# An antibody Fv against a Cytophagales RES domain protein

The target is a RES domain-containing protein from Cytophagales, and the sequence used may be a single domain of it.

Target sequence: MDCYRIVLRTHAATPLGFGQGAGRWNSRLHPVIYASSSVSLAMTEYLCIKGHALLESPWSLLTYRVQGDIPYLETDSLPKGWDTRPYALISQQLGDDWQRRQTSVALKVPSARLLLSAYPREHNVVLNPFHPEFLSKVKVKAVEDLYFHLNNWATGKSNPVR

The binder is an antibody Fv that starts as: VH: EVQLVESGGGLVQPGRSLRLSCAASGFDFEYYIMHWVRQVPGKGLEWVSGILPDGSPIGYVKSVKGRFTISRDNAKNSLYLQMNSLRAEDTALYYCVKLLFYEDDTEDFDSWGQGTLVTVSS VL: DIQMTQSPSTLSASVGDRVTITCRASQSIFRAVAWYQQKPGKAPKFLIYKASSLARGTPSRFSGSGDGTEFSLTISSLQPDDFATYYCLELYQPLFTFGQGTKVEIK

The site is mostly loop. It takes in the target stretch from T10 to Q20, the segment from R28 to P31, and the hydrophobic residues F130, L135 and V140. Numbering is sequential along each chain, and binder residues always carry VH or VL.

All structures and outcomes here come from computation, and none has been measured. Each variant is compared with the template, the best design up to that point.

## CDR-H3 and the surrounding loops

The first variant combines VH Y102W, VL R31G and VL A32S, and the calculation disfavors it. In the template, VH Y102 lies against target F18 and hydrogen-bonds to Q20, VL R31 pairs its backbone with that of target A13, and VL A32 meets target T14. The variant cannot be placed reliably, and no single replacement can be blamed.

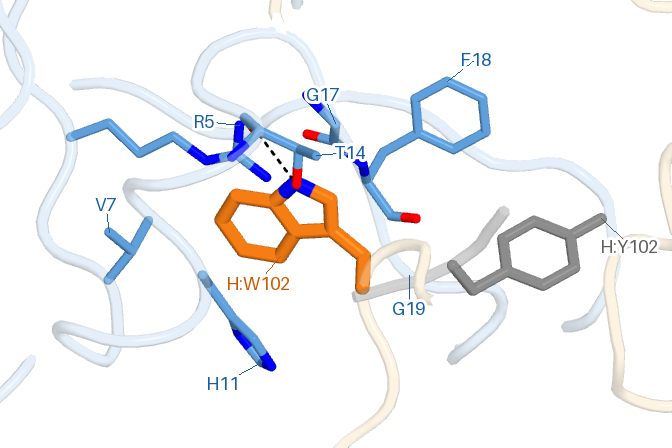
VH Y102W near target H11, G17 and F18, with the old side chain in gray, the new one in orange and target residues in blue. The close-ups each come from a single predicted structure, whose polar contacts are dashed; the description keeps to bonds found in a majority of the models.

VH E30F is strongly disfavored. The glutamate only grazes target L29, so its contacts do not explain so large an effect, and the phenylalanine variant has no dependable binding mode to inspect.

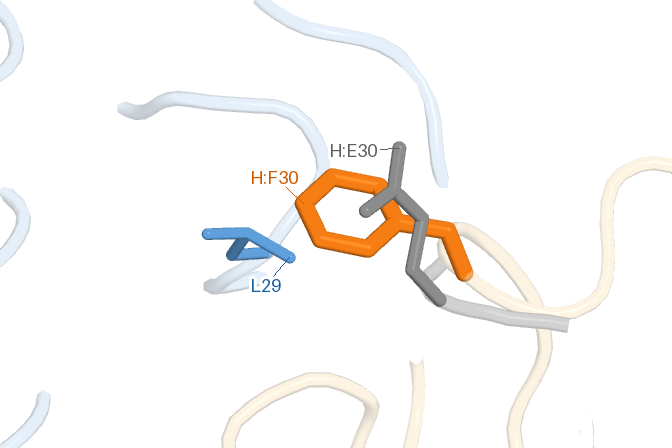
VH E30F beside target L29.

The calculation disfavors VL F30Y. The phenylalanine rests on target P15 and V140, both nonpolar. The variant's placement is uncertain, but an added hydroxyl may be costly to bury there without a partner.

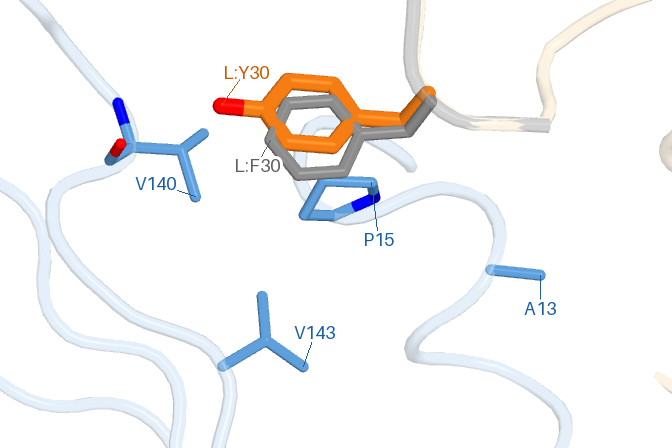
VL F30Y laid onto the template's pose, with target A13, P15, V140 and V143.

VL R31I is disfavored by a wide margin. The arginine lies against target A13 and shares a backbone hydrogen bond with it. No trustworthy pose emerges with isoleucine, whose branching next to the main chain may disturb the loop shape that this bond needs.

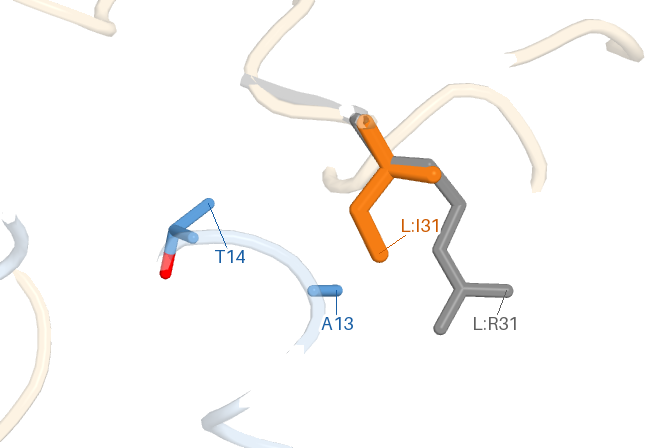
VL R31I overlaid on the template's pose, beside target A13 and T14.

VH P53W is also strongly disfavored. The proline sits against target L29, and the variant's position is unresolved. Tryptophan plausibly crowds this spot while removing the proline's restraint on CDR-H2.

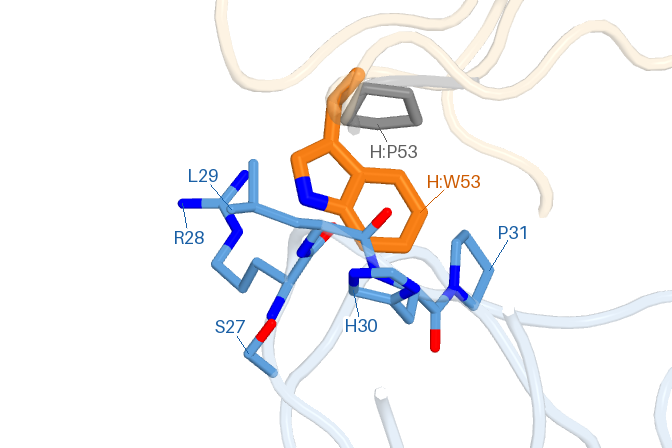
VH P53W laid onto the template's pose, with target S27 to P31.

Together, VH F101R, VH E103D and VL A32L are disfavored. The original residues contact target F18, H11 and T14 respectively, and the variant has no reliable pose. A charge against F18, a shorter acid near H11 or extra bulk at T14 could each contribute.

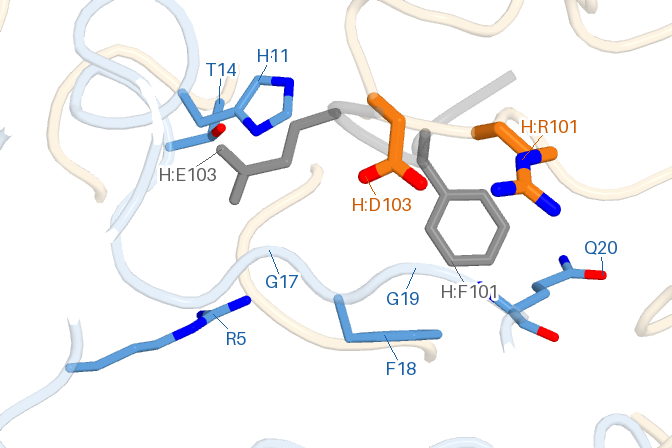
VH E103D and VH F101R among target residues including R5, H11 and F18.

The calculation strongly disfavors the combination of VH Y31V, VH F101H and VL Q93K. In the template, VH Y31 covers target R28 and L29, VH F101 meets target F18, and VL Q93 meets target L135. Less nonpolar surface at the VH positions is a possible cause, although the new contacts cannot be established.

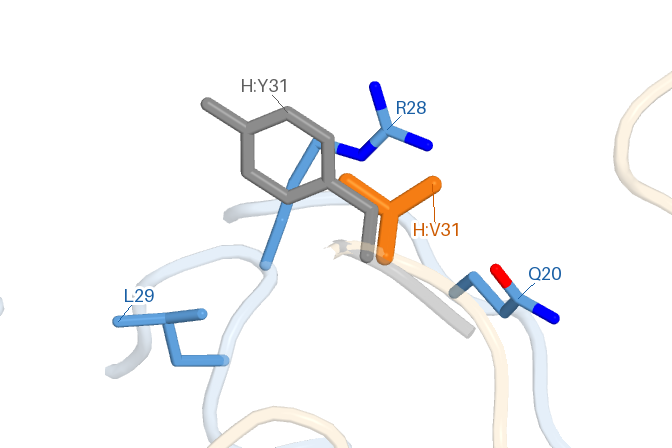
VH Y31V overlaid on the template's pose, with target Q20, R28 and L29.

## CDR-H1 and CDR-H2 at target Q20 and F130

VH Y32I is strongly favored by the calculation and becomes the template. The tyrosine presses against target Q20, whereas the isoleucine hardly reaches it. Added contact therefore does not account for the gain. The smaller side chain may let the neighboring loops settle more comfortably.

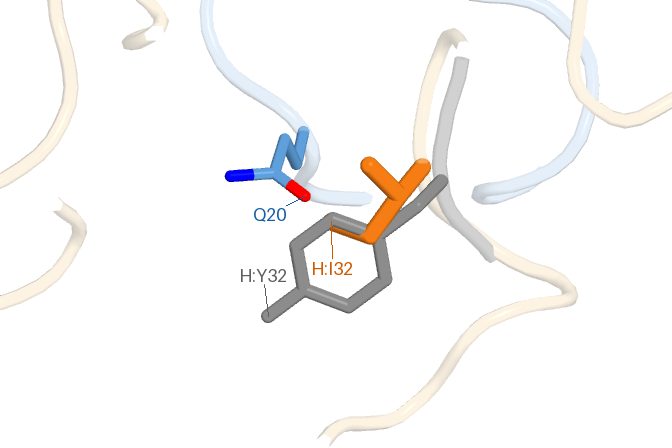
VH Y32I beside target Q20.

VH L52I is favored and is carried forward too. Both isomers lie against target F130, and the differences appear elsewhere. VH P53 reaches target P31, and backbone hydrogen bonds form from VH D54 to target L29 and from VL A32 to target A13, while VL Q93 leaves target L135. Moving the branch point seems to adjust how the whole Fv sits.

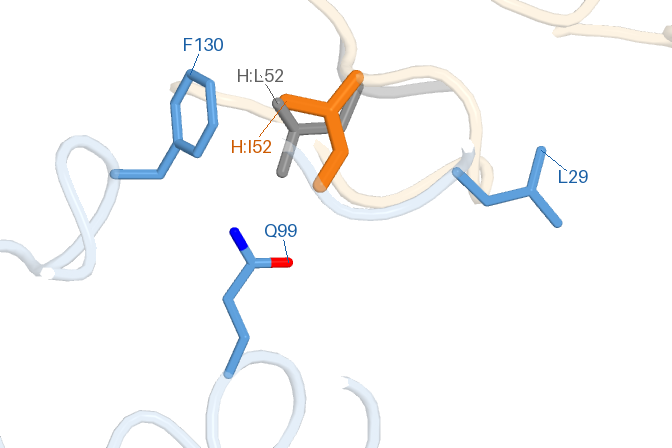
VH L52I with target L29, Q99 and F130.

## Backbone pairing and the target F18 surface

A variant with VH D28S, VH Y102A and VL A32S is strongly disfavored. VH Y102 in this template contacts target F18 and pairs with its backbone, while the alanine touches G19 and Q20 instead. VL S32 still hydrogen-bonds to target A13 but lacks the T14 contact, and VH S28 loses a marginal touch on target R28. The backbone bond between VH D54 and target L29 also goes. Loss of the central aromatic ring is a plausible cause, though it is not tested alone.

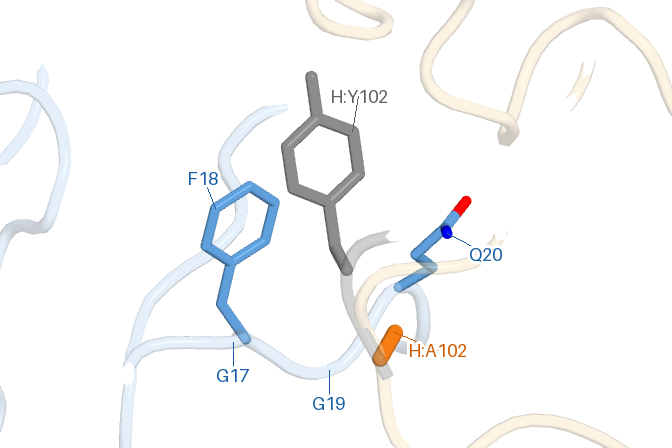
VH Y102A with target G17, F18, G19 and Q20.

The calculation disfavors VH D54Y with VL R31K and VL Y92I. VH Y54 trades the aspartate's hydrogen bonds to target L29 and H30 for one to Q99, along with packing against Q99 and F130. VL K31 makes no stable contact here. VL I92 keeps target P15 but gives up L16, L135 and V140, which suggests that isoleucine is too small to span that patch.

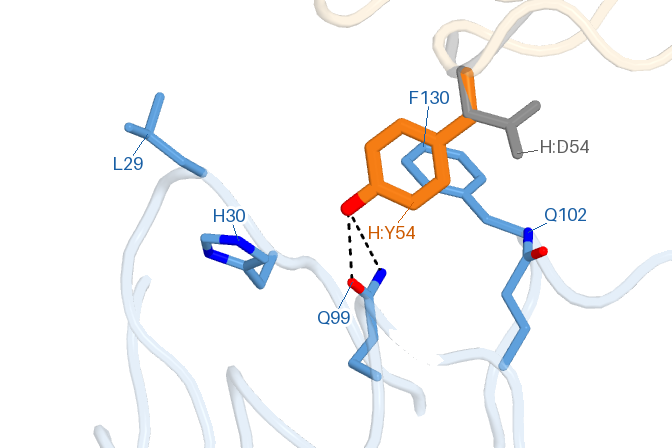
VH D54Y, with the old binder laid onto the new pose, near target L29, H30, Q99 and F130.

VH D110H, VL R31K and VL P94V are favored as a set, and all three enter the template. VL V94 retains the proline's contacts with target F18 and F130 but not P129. VL K31 now keeps the arginine's backbone bond to target A13, so lysine itself is compatible with that pairing. VH position 110 has no lasting target contact before or after.

CDR-H3 also rearranges. VH L100 reaches target Q20, and VH Y102 gains target H11 and a hydrogen bond to the G17 backbone, while VH E103 loses its bonds to target H11 and G19. The gain cannot be assigned to any one replacement.

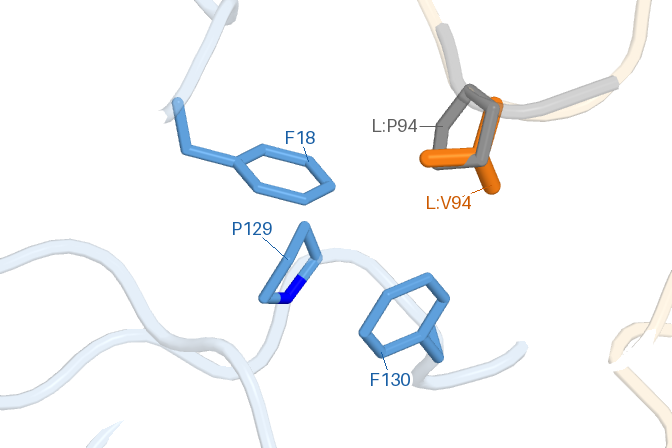
VL P94V with target F18, P129 and F130.

## VL and CDR-H3 along target T10 to Q20

VL K50L is disfavored. The lysine donates a hydrogen bond to the backbone of target T10 and lies against A13. Leucine has no side-chain donor and only brushes T10, A13 and T14, so this position appears to need reach and a polar tip.

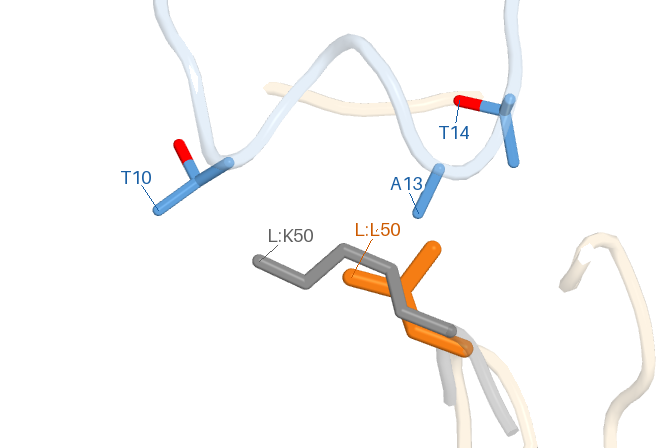
VL K50L near target T10, A13 and T14.

The calculation disfavors VH I32L, VH F101L and VH Y102L together. VH L32 scarcely meets target Q20, while VH L101 stays on target F18 and pairs with its backbone. VH L102 touches only target G19 and Q20, giving up the tyrosine's hydrogen bonds to R5 and G17 and its broad coverage around H11 and F18. A new salt bridge from VH E103 to target R5 apparently does not compensate.

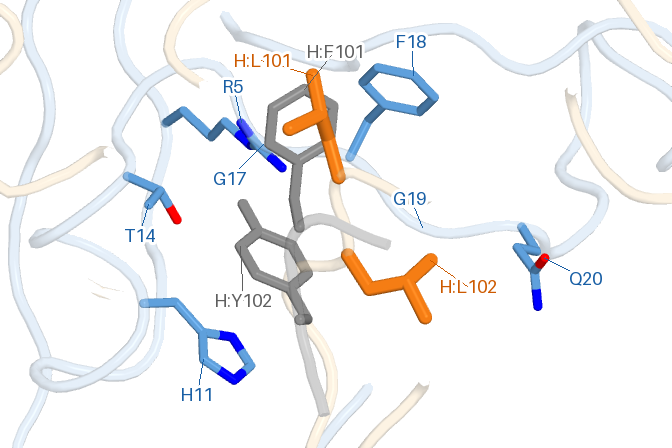
VH Y102L and VH F101L among target residues including R5, H11, F18 and Q20.

VL I29T is disfavored as well. Either residue only skims target A13, so direct contact offers little explanation. VH L100 loses target Q20 and VH Y102 loses target H11 and its G17 hydrogen bond, while VH E103 gains the salt bridge to target R5. The isoleucine may support CDR-L1 from within and so influence how the Fv sits.

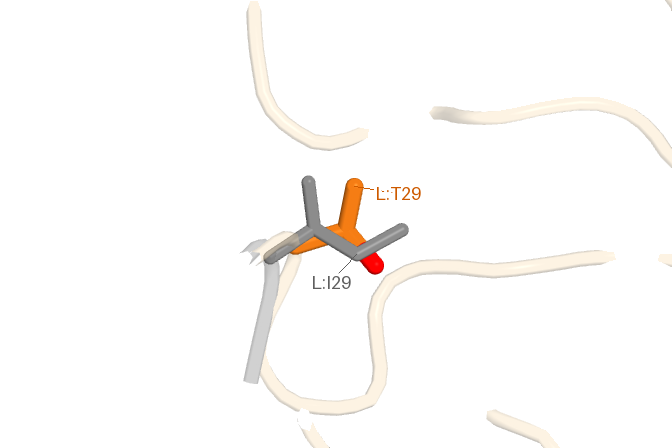
VL I29T, with no target residue close enough to be drawn.

VL Y92W is neither favored nor disfavored, and the template keeps its tyrosine. Tryptophan still covers target P15, L16 and V140, although both it and VL I2 lack the template's contact with target L135. Either large aromatic seems to serve on this patch.

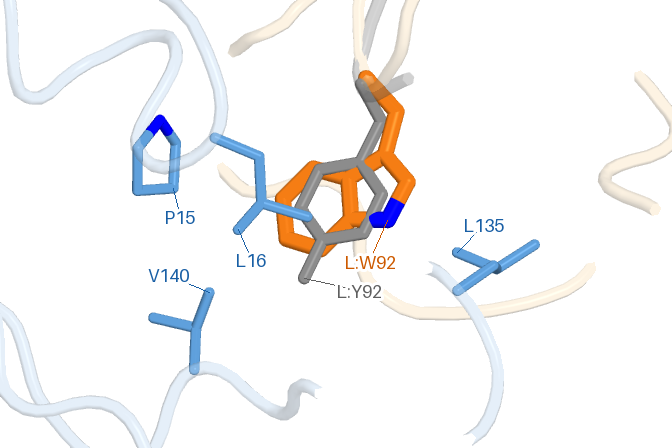
VL Y92W with target P15, L16, L135 and V140.

## The interface as a whole

The best design carries VH Y32I, VH L52I, VH D110H, VL R31K and VL P94V. The calculation strongly favors it over the start and predicts its interface with confidence.

Final sequence: VH: EVQLVESGGGLVQPGRSLRLSCAASGFDFEYIIMHWVRQVPGKGLEWVSGIIPDGSPIGYVKSVKGRFTISRDNAKNSLYLQMNSLRAEDTALYYCVKLLFYEDDTEDFHSWGQGTLVTVSS VL: DIQMTQSPSTLSASVGDRVTITCRASQSIFKAVAWYQQKPGKAPKFLIYKASSLARGTPSRFSGSGDGTEFSLTISSLQPDDFATYYCLELYQVLFTFGQGTKVEIK

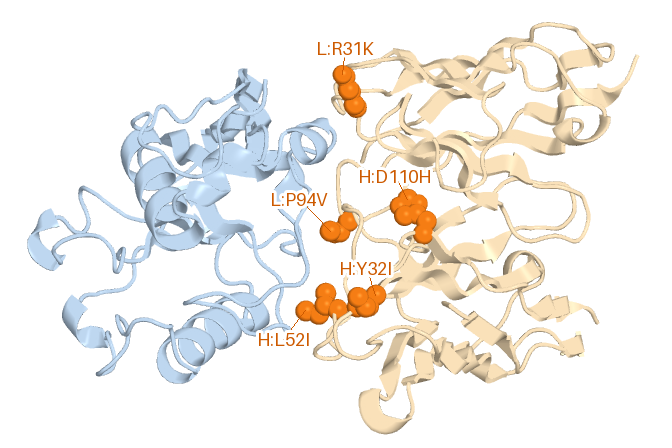
The whole final complex, with the target in pale blue, the binder in pale orange and side chains that differ from the start as orange spheres.

At the center, the predictions favor aromatic residues at VH 101 and VH 102 over target G17 and F18, with the tyrosine also hydrogen-bonding to R5 and G17. That evidence comes only from combined replacements. The clearest individual gains are isoleucine at VH 32, beside target Q20, and at VH 52, on target F130. VH I33, VH I58 and VL V94 complete the nonpolar cover of target F18 and F130.

On VL, the predictions favor phenylalanine at position 30 and a large aromatic at 92 against target P15 and V140. They also favor lysine at VL 50 for the target T10 backbone, and lysine or arginine at VL 31, followed by alanine, for backbone pairing with target A13.

The changes to avoid, by the same predictions, are bulky aromatics at VH 30 and VH 53 near target L29, threonine at VL 29, tyrosine at VL 30, isoleucine at VL 31 and leucine at VL 50.